The target, a prevent-host-death family protein: MTAQRPESLTEPLIPMPVLTPEALRTAVASLTPSRVPAFVQDLVEATTSAQQTQSLAPLRMFVHTWGVFVAIQRRPSRAARLRHLEDVVSAGAEDPTNAIAEIRKIHAEAEAEAGL

The starting nanobody: QVQLVESGGGLVQAGGSLRLSCAASGFTSSDQIIAWFRRAPGKEREFVAAINLKDGRLYYADSVKGRFTISRDHAKNTVSLQMNSLRPEDTAVYYCAAFELVRVAGFLYVKDEYWGQGTRVTVSA

Computed backbone of the complex, before any changes:
């Protein structure tokens, strides 16, 4: 028995939450508490924009963004792979397009898991 | 809407040069990589060269280093591939591709990917 592995053997760390600001905030606080201030700032901006434009579109975009974030972060191996691919893109001396293709695939998988 | 338009392909003798151009417009982000790929008959598409338009970093396949130069023409807002010392093995359809990148919630995402129709380069012996 491996009762507690801190990484991939315990993925996902949480079930995918419903896509409400409240549930997403709770998930972000659980997974990556340091990102909560950015989450709150984005929510304030989205609600302000929704009020100004009389449209829910900014809130849908906010939910899409943070839903994908949670889908990625709840699987630490996926999050680590994504960070590695970002480093490959920034290294500058190699073909970046294989890394870009895999980044795109990770994003698509995360969207599907979030129901987006 | 993003549009990519390649030009400059043709027939050239071995040892000669060609300059390909890719006019790229309609991006909505500030972070793009513009790349050239090629596909020879019966072969898989392969990476040739790329430029990151945000910071100017250049990338080259080993097979073209020292012979090909990718550059940005600021006046025309185009990306060019100068191909020197051409060999028959360089014969292929050359494609311009664009990868729009965005950083969202701290992660790099590929916002969109675009491909041109290709321009044929034939290098005769």
């Amino acid at each position: 028995m491996t009762a507690q592995r801190p990484e991939s053997l315990t993925e996902p760390l949480i079930p995918m939450p419903v896509l409400t600001p409240e549930a997403l905030r709770t998930a972000v606080a659980s997974l990556t508490p340091s990102r909560v201030p950015a989450f709150v700032q984005d929510l304030v901006e989205a609600t302000t924009s929704a009020q100004q434009t009389q449209s829910l579109a900014p809130l849908r975009m906010f939910v899409h963004t943070w839903g994908v974030f949670v889908a990625i972060q709840r699987r630490p191996s996926r999050a680590a792979r994504l960070r590695h691919l970002e480093d490959v893109v920034s290294a500058g001396a190699e073909d970046p397009t294989n890394a870009i293709a895999e980044i795109r695939k990770i994003h698509a998988e995360a969207e599907a898991e979030a129901g987006l | 809407q993003v549009q990519l338009v390649e030009s400059g392909g043709g027939l050239v003798q071995a040892g000669g040069s060609l300059r390909l151009s890719c006019a790229a417009s309609g991006f909505t982000s500030s972070d793009q990589i513009i790349a050239w790929f090629r596909r020879a008959p019966g072969k898989e598409r392969e990476f040739v060269a790329a430029i990151n338009l945000k910071d100017g970093r250049l990338y080259y396949a080993d097979s073209v280093k020292g012979r090909f130069t990718i550059s940005r023409d600021h006046a025309k807002n185009t990306v060019s591939l100068q191909m020197n010392s051409l060999r028959p093995e360089d014969t292929a359809v050359y494609y311009c591709a664009a990868f729009e990148l965005v950083r969202v919630a701290g992660f790099l995402y590929v916002k969109d990917e675009y491909w041109g129709q290709g321009t044929r380069v034939t290098v005769s012996a």

The site spanned several target helices and a loop running from A91 to D95. The binder's CDR3 lay against nonpolar helix residues, including the target's W66, F69, I72 and I100, and formed a salt bridge with target E86. CDR1, CDR2 and the framework met the target around the loop, from V89 to T97.

All structures and binding effects here were computed, not measured. Numbering is sequential along each chain and follows no antibody scheme.

## Step 1: F107L and Y109A

After F107L and Y109A in CDR3, the predicted affinity was much higher than at the start, and this variant became the current lead. Leucine kept the phenylalanine's contacts with target F69, I72 and L82 but dropped Q73, while alanine still touched target H107. The smaller side chains may have fitted more easily, but neither edit can be credited alone.

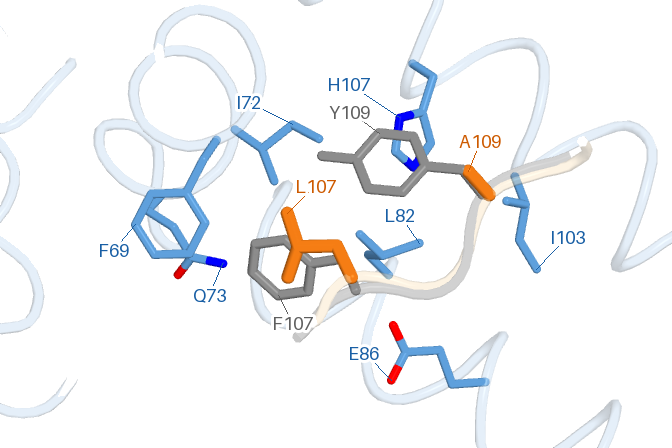
F107L and Y109A near target F69, I72, L82 and H107, with old side chains gray, new ones orange and target residues blue. These views use one predicted model apiece and draw its polar contacts as dashes; the description keeps to bonds found in a majority of the models.

## Step 2: L107G

With L107G, the binder's computed affinity fell below the current lead's. Glycine gave up target F69, I72 and L82 and only grazed E86, suggesting that this nonpolar patch needed a side chain to cover it. Leucine stayed.

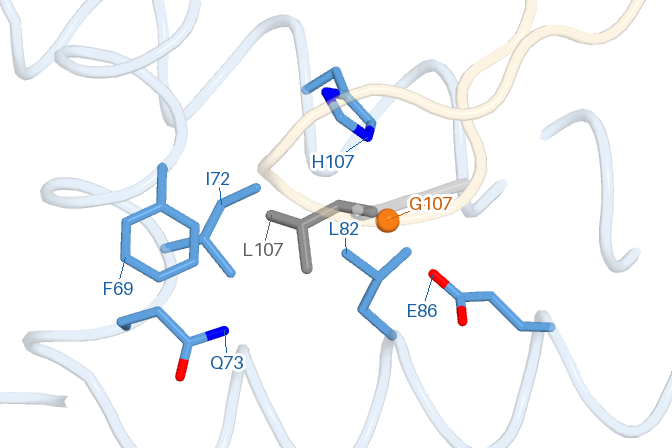
L107G beside target F69, I72, L82 and E86.

## Step 3: V104P

The modeled complex suggested that V104P left binding about the same. Proline rested against target T65, as the CDR3 valine had, and the edit was not kept.

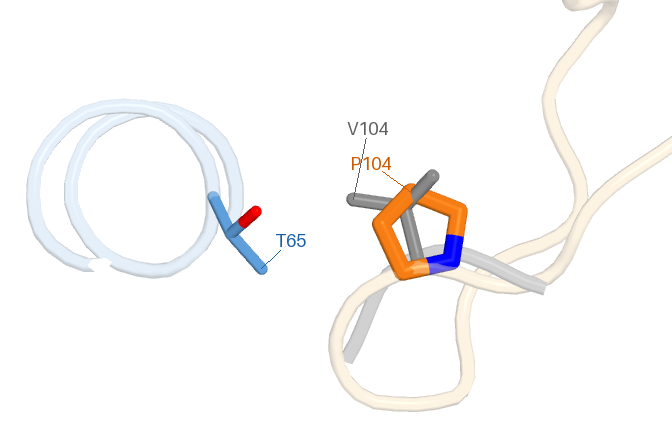
V104P beside target T65.

## Step 4: L101F

L101F, also in CDR3, had no clear effect on predicted binding. Leucine had touched target I100, and phenylalanine reached V89 as well. Elsewhere, binder I33 lost target P96 and binder F99 lost target T97, perhaps offsetting the gain. The current lead stood.

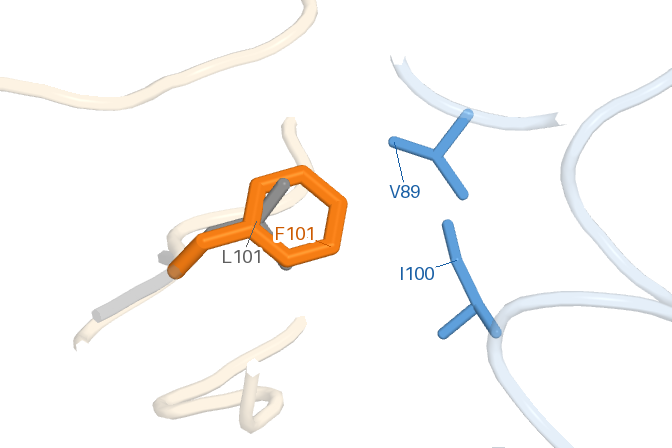
L101F with target V89 and I100.

## Step 5: Y59V

The Y59V variant's modeled interaction roughly matched the current lead's strength. This CDR2 tyrosine had hydrogen-bonded to the backbone of target V89 and touched G92 and P96. Valine instead lay along target G92, A93 and E94, apparently an even trade, and was not carried forward.

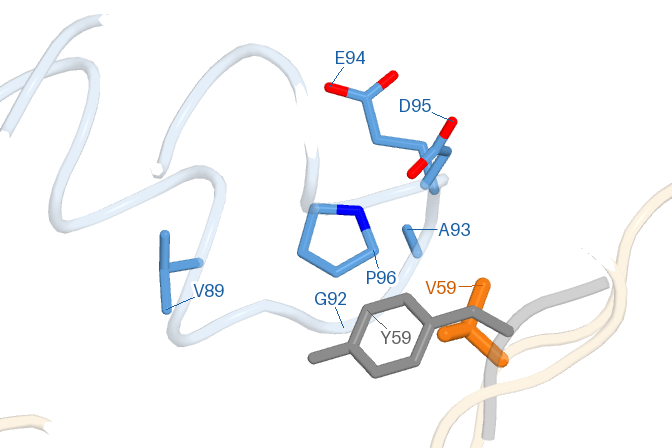
Y59V with target V89 and the stretch from G92 to P96.

## Step 6: F99L

Following F99L, the binder was expected to hold the target less tightly. The CDR3 phenylalanine had spanned target T97 and I100, whereas leucine reached only I100. The broad ring probably covered this helix face better, and it stayed.

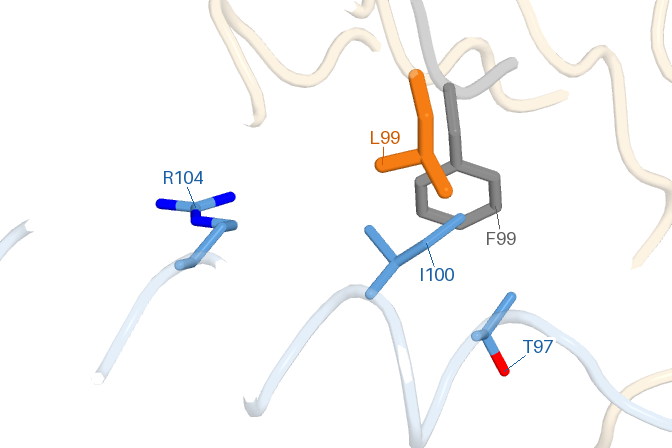
F99L with target T97, I100 and R104.

## Step 7: V104L

After V104L, predicted affinity was about the same, so valine remained. Leucine only brushed target T65, hinting that valine's closer contact there contributed little.

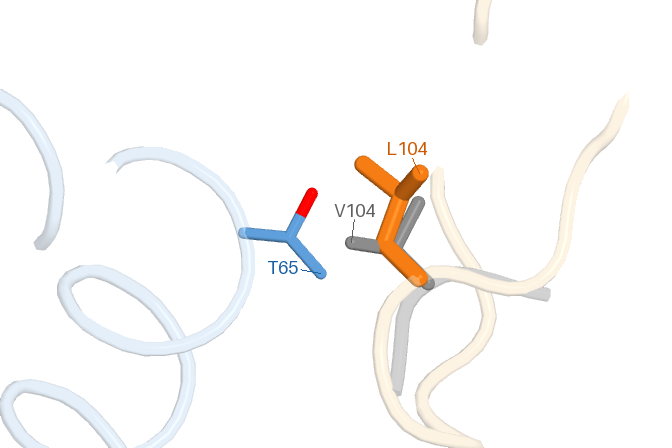
V104L beside target T65.

## Step 8: D31L

With D31L, computed affinity stayed about where it was. Neither the charged aspartate nor the nonpolar leucine made lasting contact with the target from this CDR1 position, and the edit was dropped.

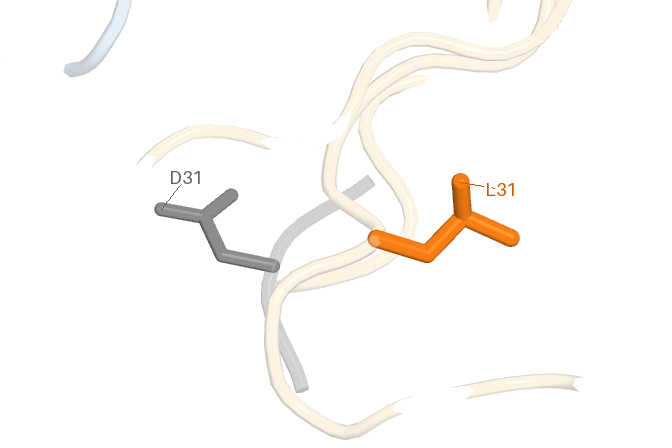
D31L, with the old binder laid onto the new pose and no target residue close enough to draw.

## Step 9: V104S

The modeled complex indicated that V104S did little to binding. The small, polar serine scarcely reached target T65, further suggesting that valine's packing there was dispensable. The current lead was unchanged.

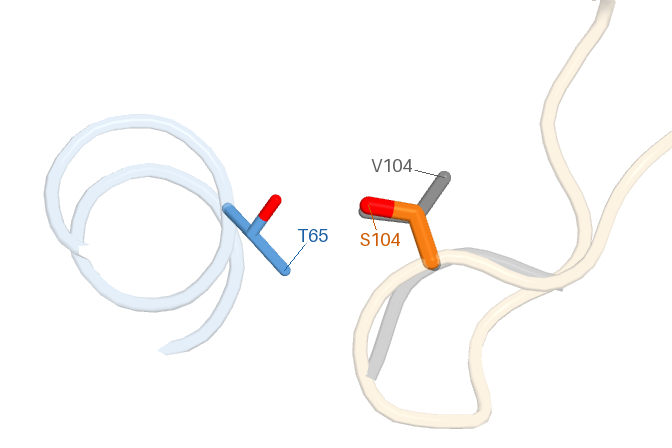
V104S beside target T65.

## Step 10: A105F

A105F in CDR3 was strongly unfavorable for predicted binding and was discarded. Phenylalanine kept alanine's backbone hydrogen bond to target R35 and its packing against W66 and F69, and added target D42 and T65. Touching more did not mean fitting better: the ring may have crowded a space suited to a methyl group.

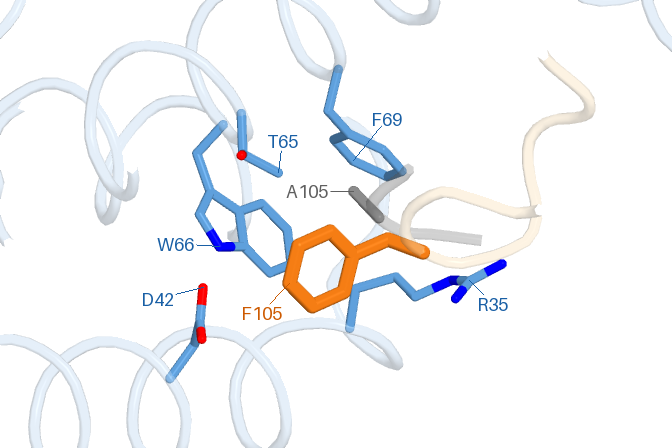
A105F among target R35, D42, T65, W66 and F69.

## Step 11: L101H

The L101H variant's modeled interaction was far weaker than the current lead's, so leucine stayed. Histidine lost the contact with target I100. Since phenylalanine had been tolerated, polarity beside a nonpolar surface was a likelier cause than ring shape.

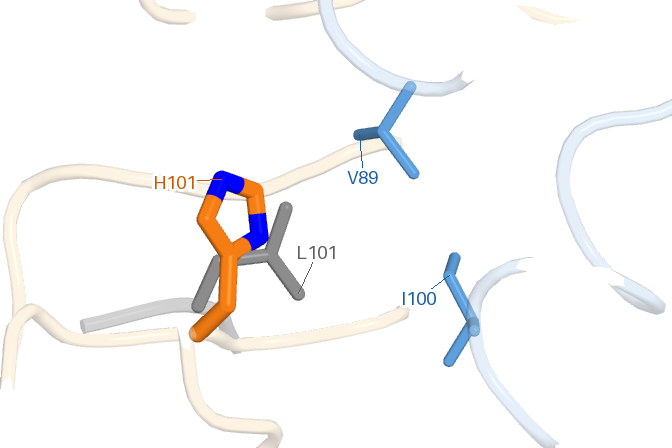
L101H with target V89 and I100.

## Step 12: L101G

Following L101G, the nanobody was predicted to bind much less tightly, and this edit was dropped too. Glycine could not reach target I100, and binder L108 lost target V89. Together, the variants at binder position 101 pointed to a need for nonpolar bulk.

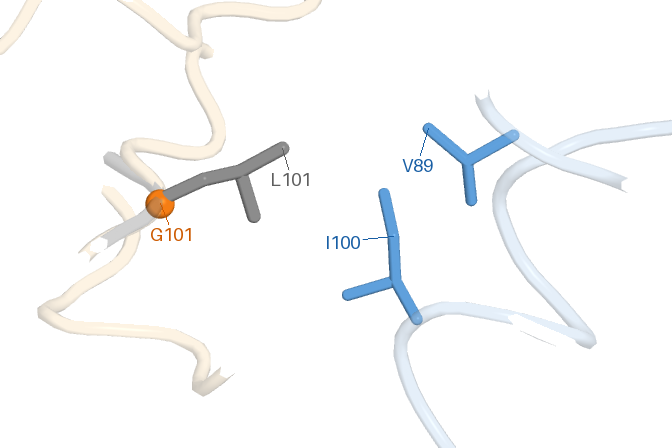
L101G with target V89 and I100.

## Step 13: A109K

After A109K, computed affinity was essentially unchanged. Lysine kept alanine's contact with target H107 and added a salt bridge to target E111. The cost of stripping water from the charges and ordering a flexible side chain may have canceled that attraction. Alanine remained.

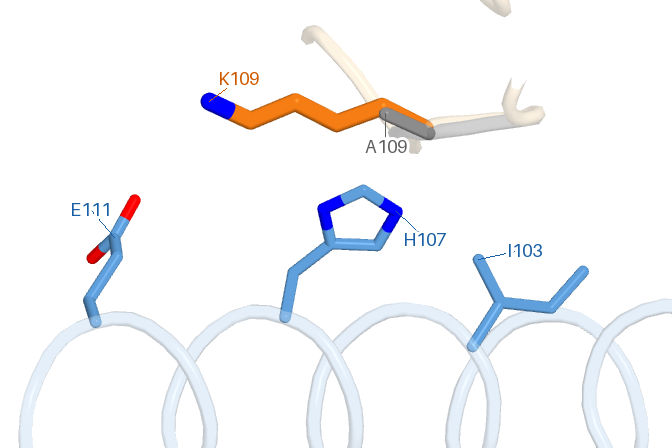
A109K with target I103, H107 and E111.

## Step 14: D55T

With D55T in CDR2, predicted affinity rose, making this variant the current lead. Aspartate had made no stable contact, but threonine packed against target S90 and hydrogen-bonded to its backbone.

Among the accompanying changes, binder R57 lost its own bond to that backbone, binder N52 gained one to the backbone of target V89, and binder I33 and A50 reached target I100 and P96, respectively. The benefit may have come from this wider rearrangement.

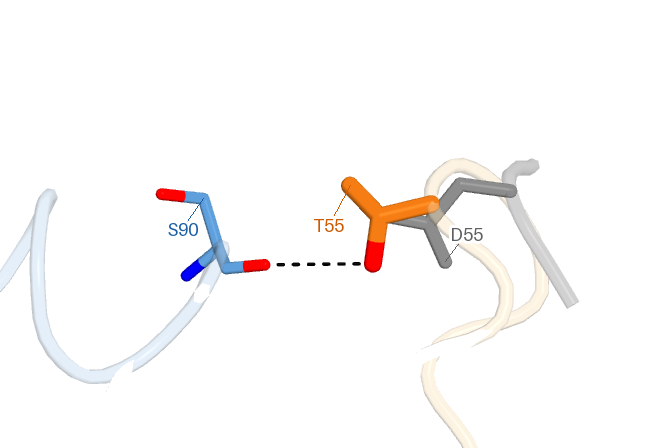
D55T beside target S90.

## Step 15: Y59M

The modeled complex suggested that Y59M neither tightened nor loosened binding appreciably. Methionine lost tyrosine's hydrogen bonds to the backbone of target V88 and V89, kept P96 and added G92. As with valine, loop packing seemed to compensate. Tyrosine stayed.

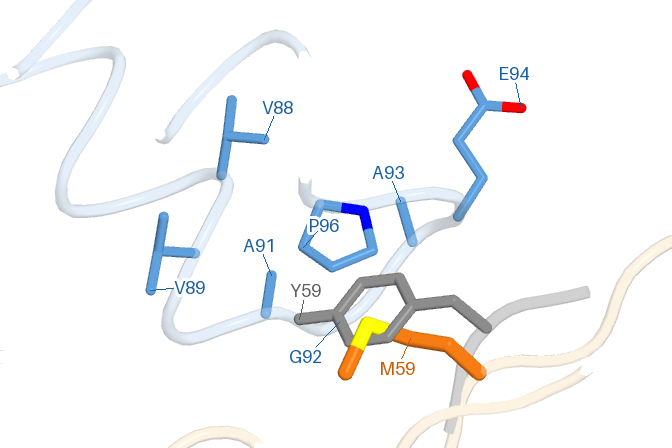
Y59M with target V88, V89, G92 and P96.

## Step 16: F99Y

F99Y was favorable for predicted binding and was carried into the current lead. Tyrosine covered target T97 and I100 just as phenylalanine had, while binder Y59 regained target G92. The added hydroxyl showed no hydrogen bond to the target, so the contacts did not clearly explain the gain.

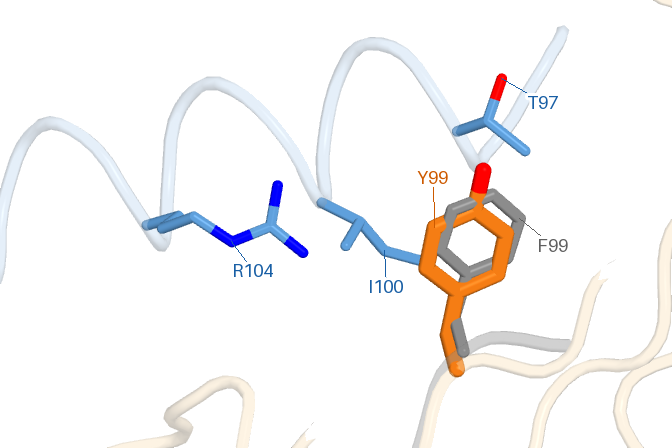
F99Y with target T97, I100 and R104.

## What the predictions favored

The best design overall combined D55T, F99Y, F107L and Y109A, and was predicted to bind far better than the start.

Its sequence: QVQLVESGGGLVQAGGSLRLSCAASGFTSSDQIIAWFRRAPGKEREFVAAINLKTGRLYYADSVKGRFTISRDHAKNTVSLQMNSLRPEDTAVYYCAAYELVRVAGLLAVKDEYWGQGTRVTVSA

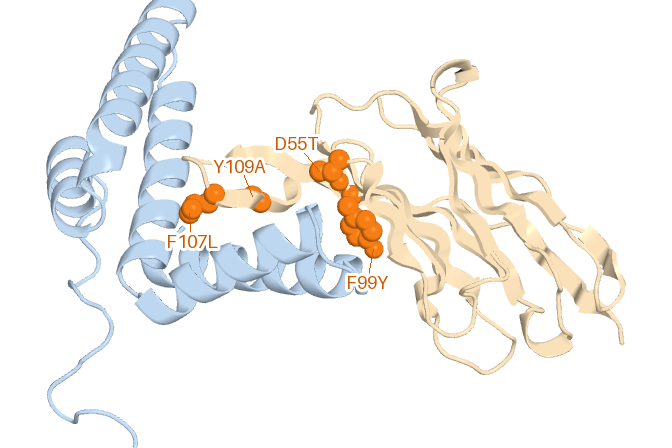
The final complex, with the target pale blue, the binder pale orange and side chains that differ from the start as orange spheres.

Against the target's helices, the predictions favored well-sized, largely nonpolar CDR3 side chains: an aromatic ring at 99, preferably tyrosine, leucine or phenylalanine at 101, and a small alanine at 105. Leucine at 107 did well in combination with alanine at 109. Binder L101 was not among the final model's steady contacts, so part of its role may have been to support CDR3.

Near the target's loop, they favored a small, neutral hydrogen-bonding residue, threonine, at binder position 55. The binder's R103 and E113 formed salt bridges with target E86 and R104, respectively, and its I33, F37, F47, L108 and V110 supplied packing, though none of these was varied.

Binder positions 31, 59 and 104 tolerated the edits tried, and an extra salt bridge from 109 brought no clear gain. The predictions argued against a bulky ring at binder position 105, glycine at 101 or 107, polar histidine at 101, and giving up the ring at 99.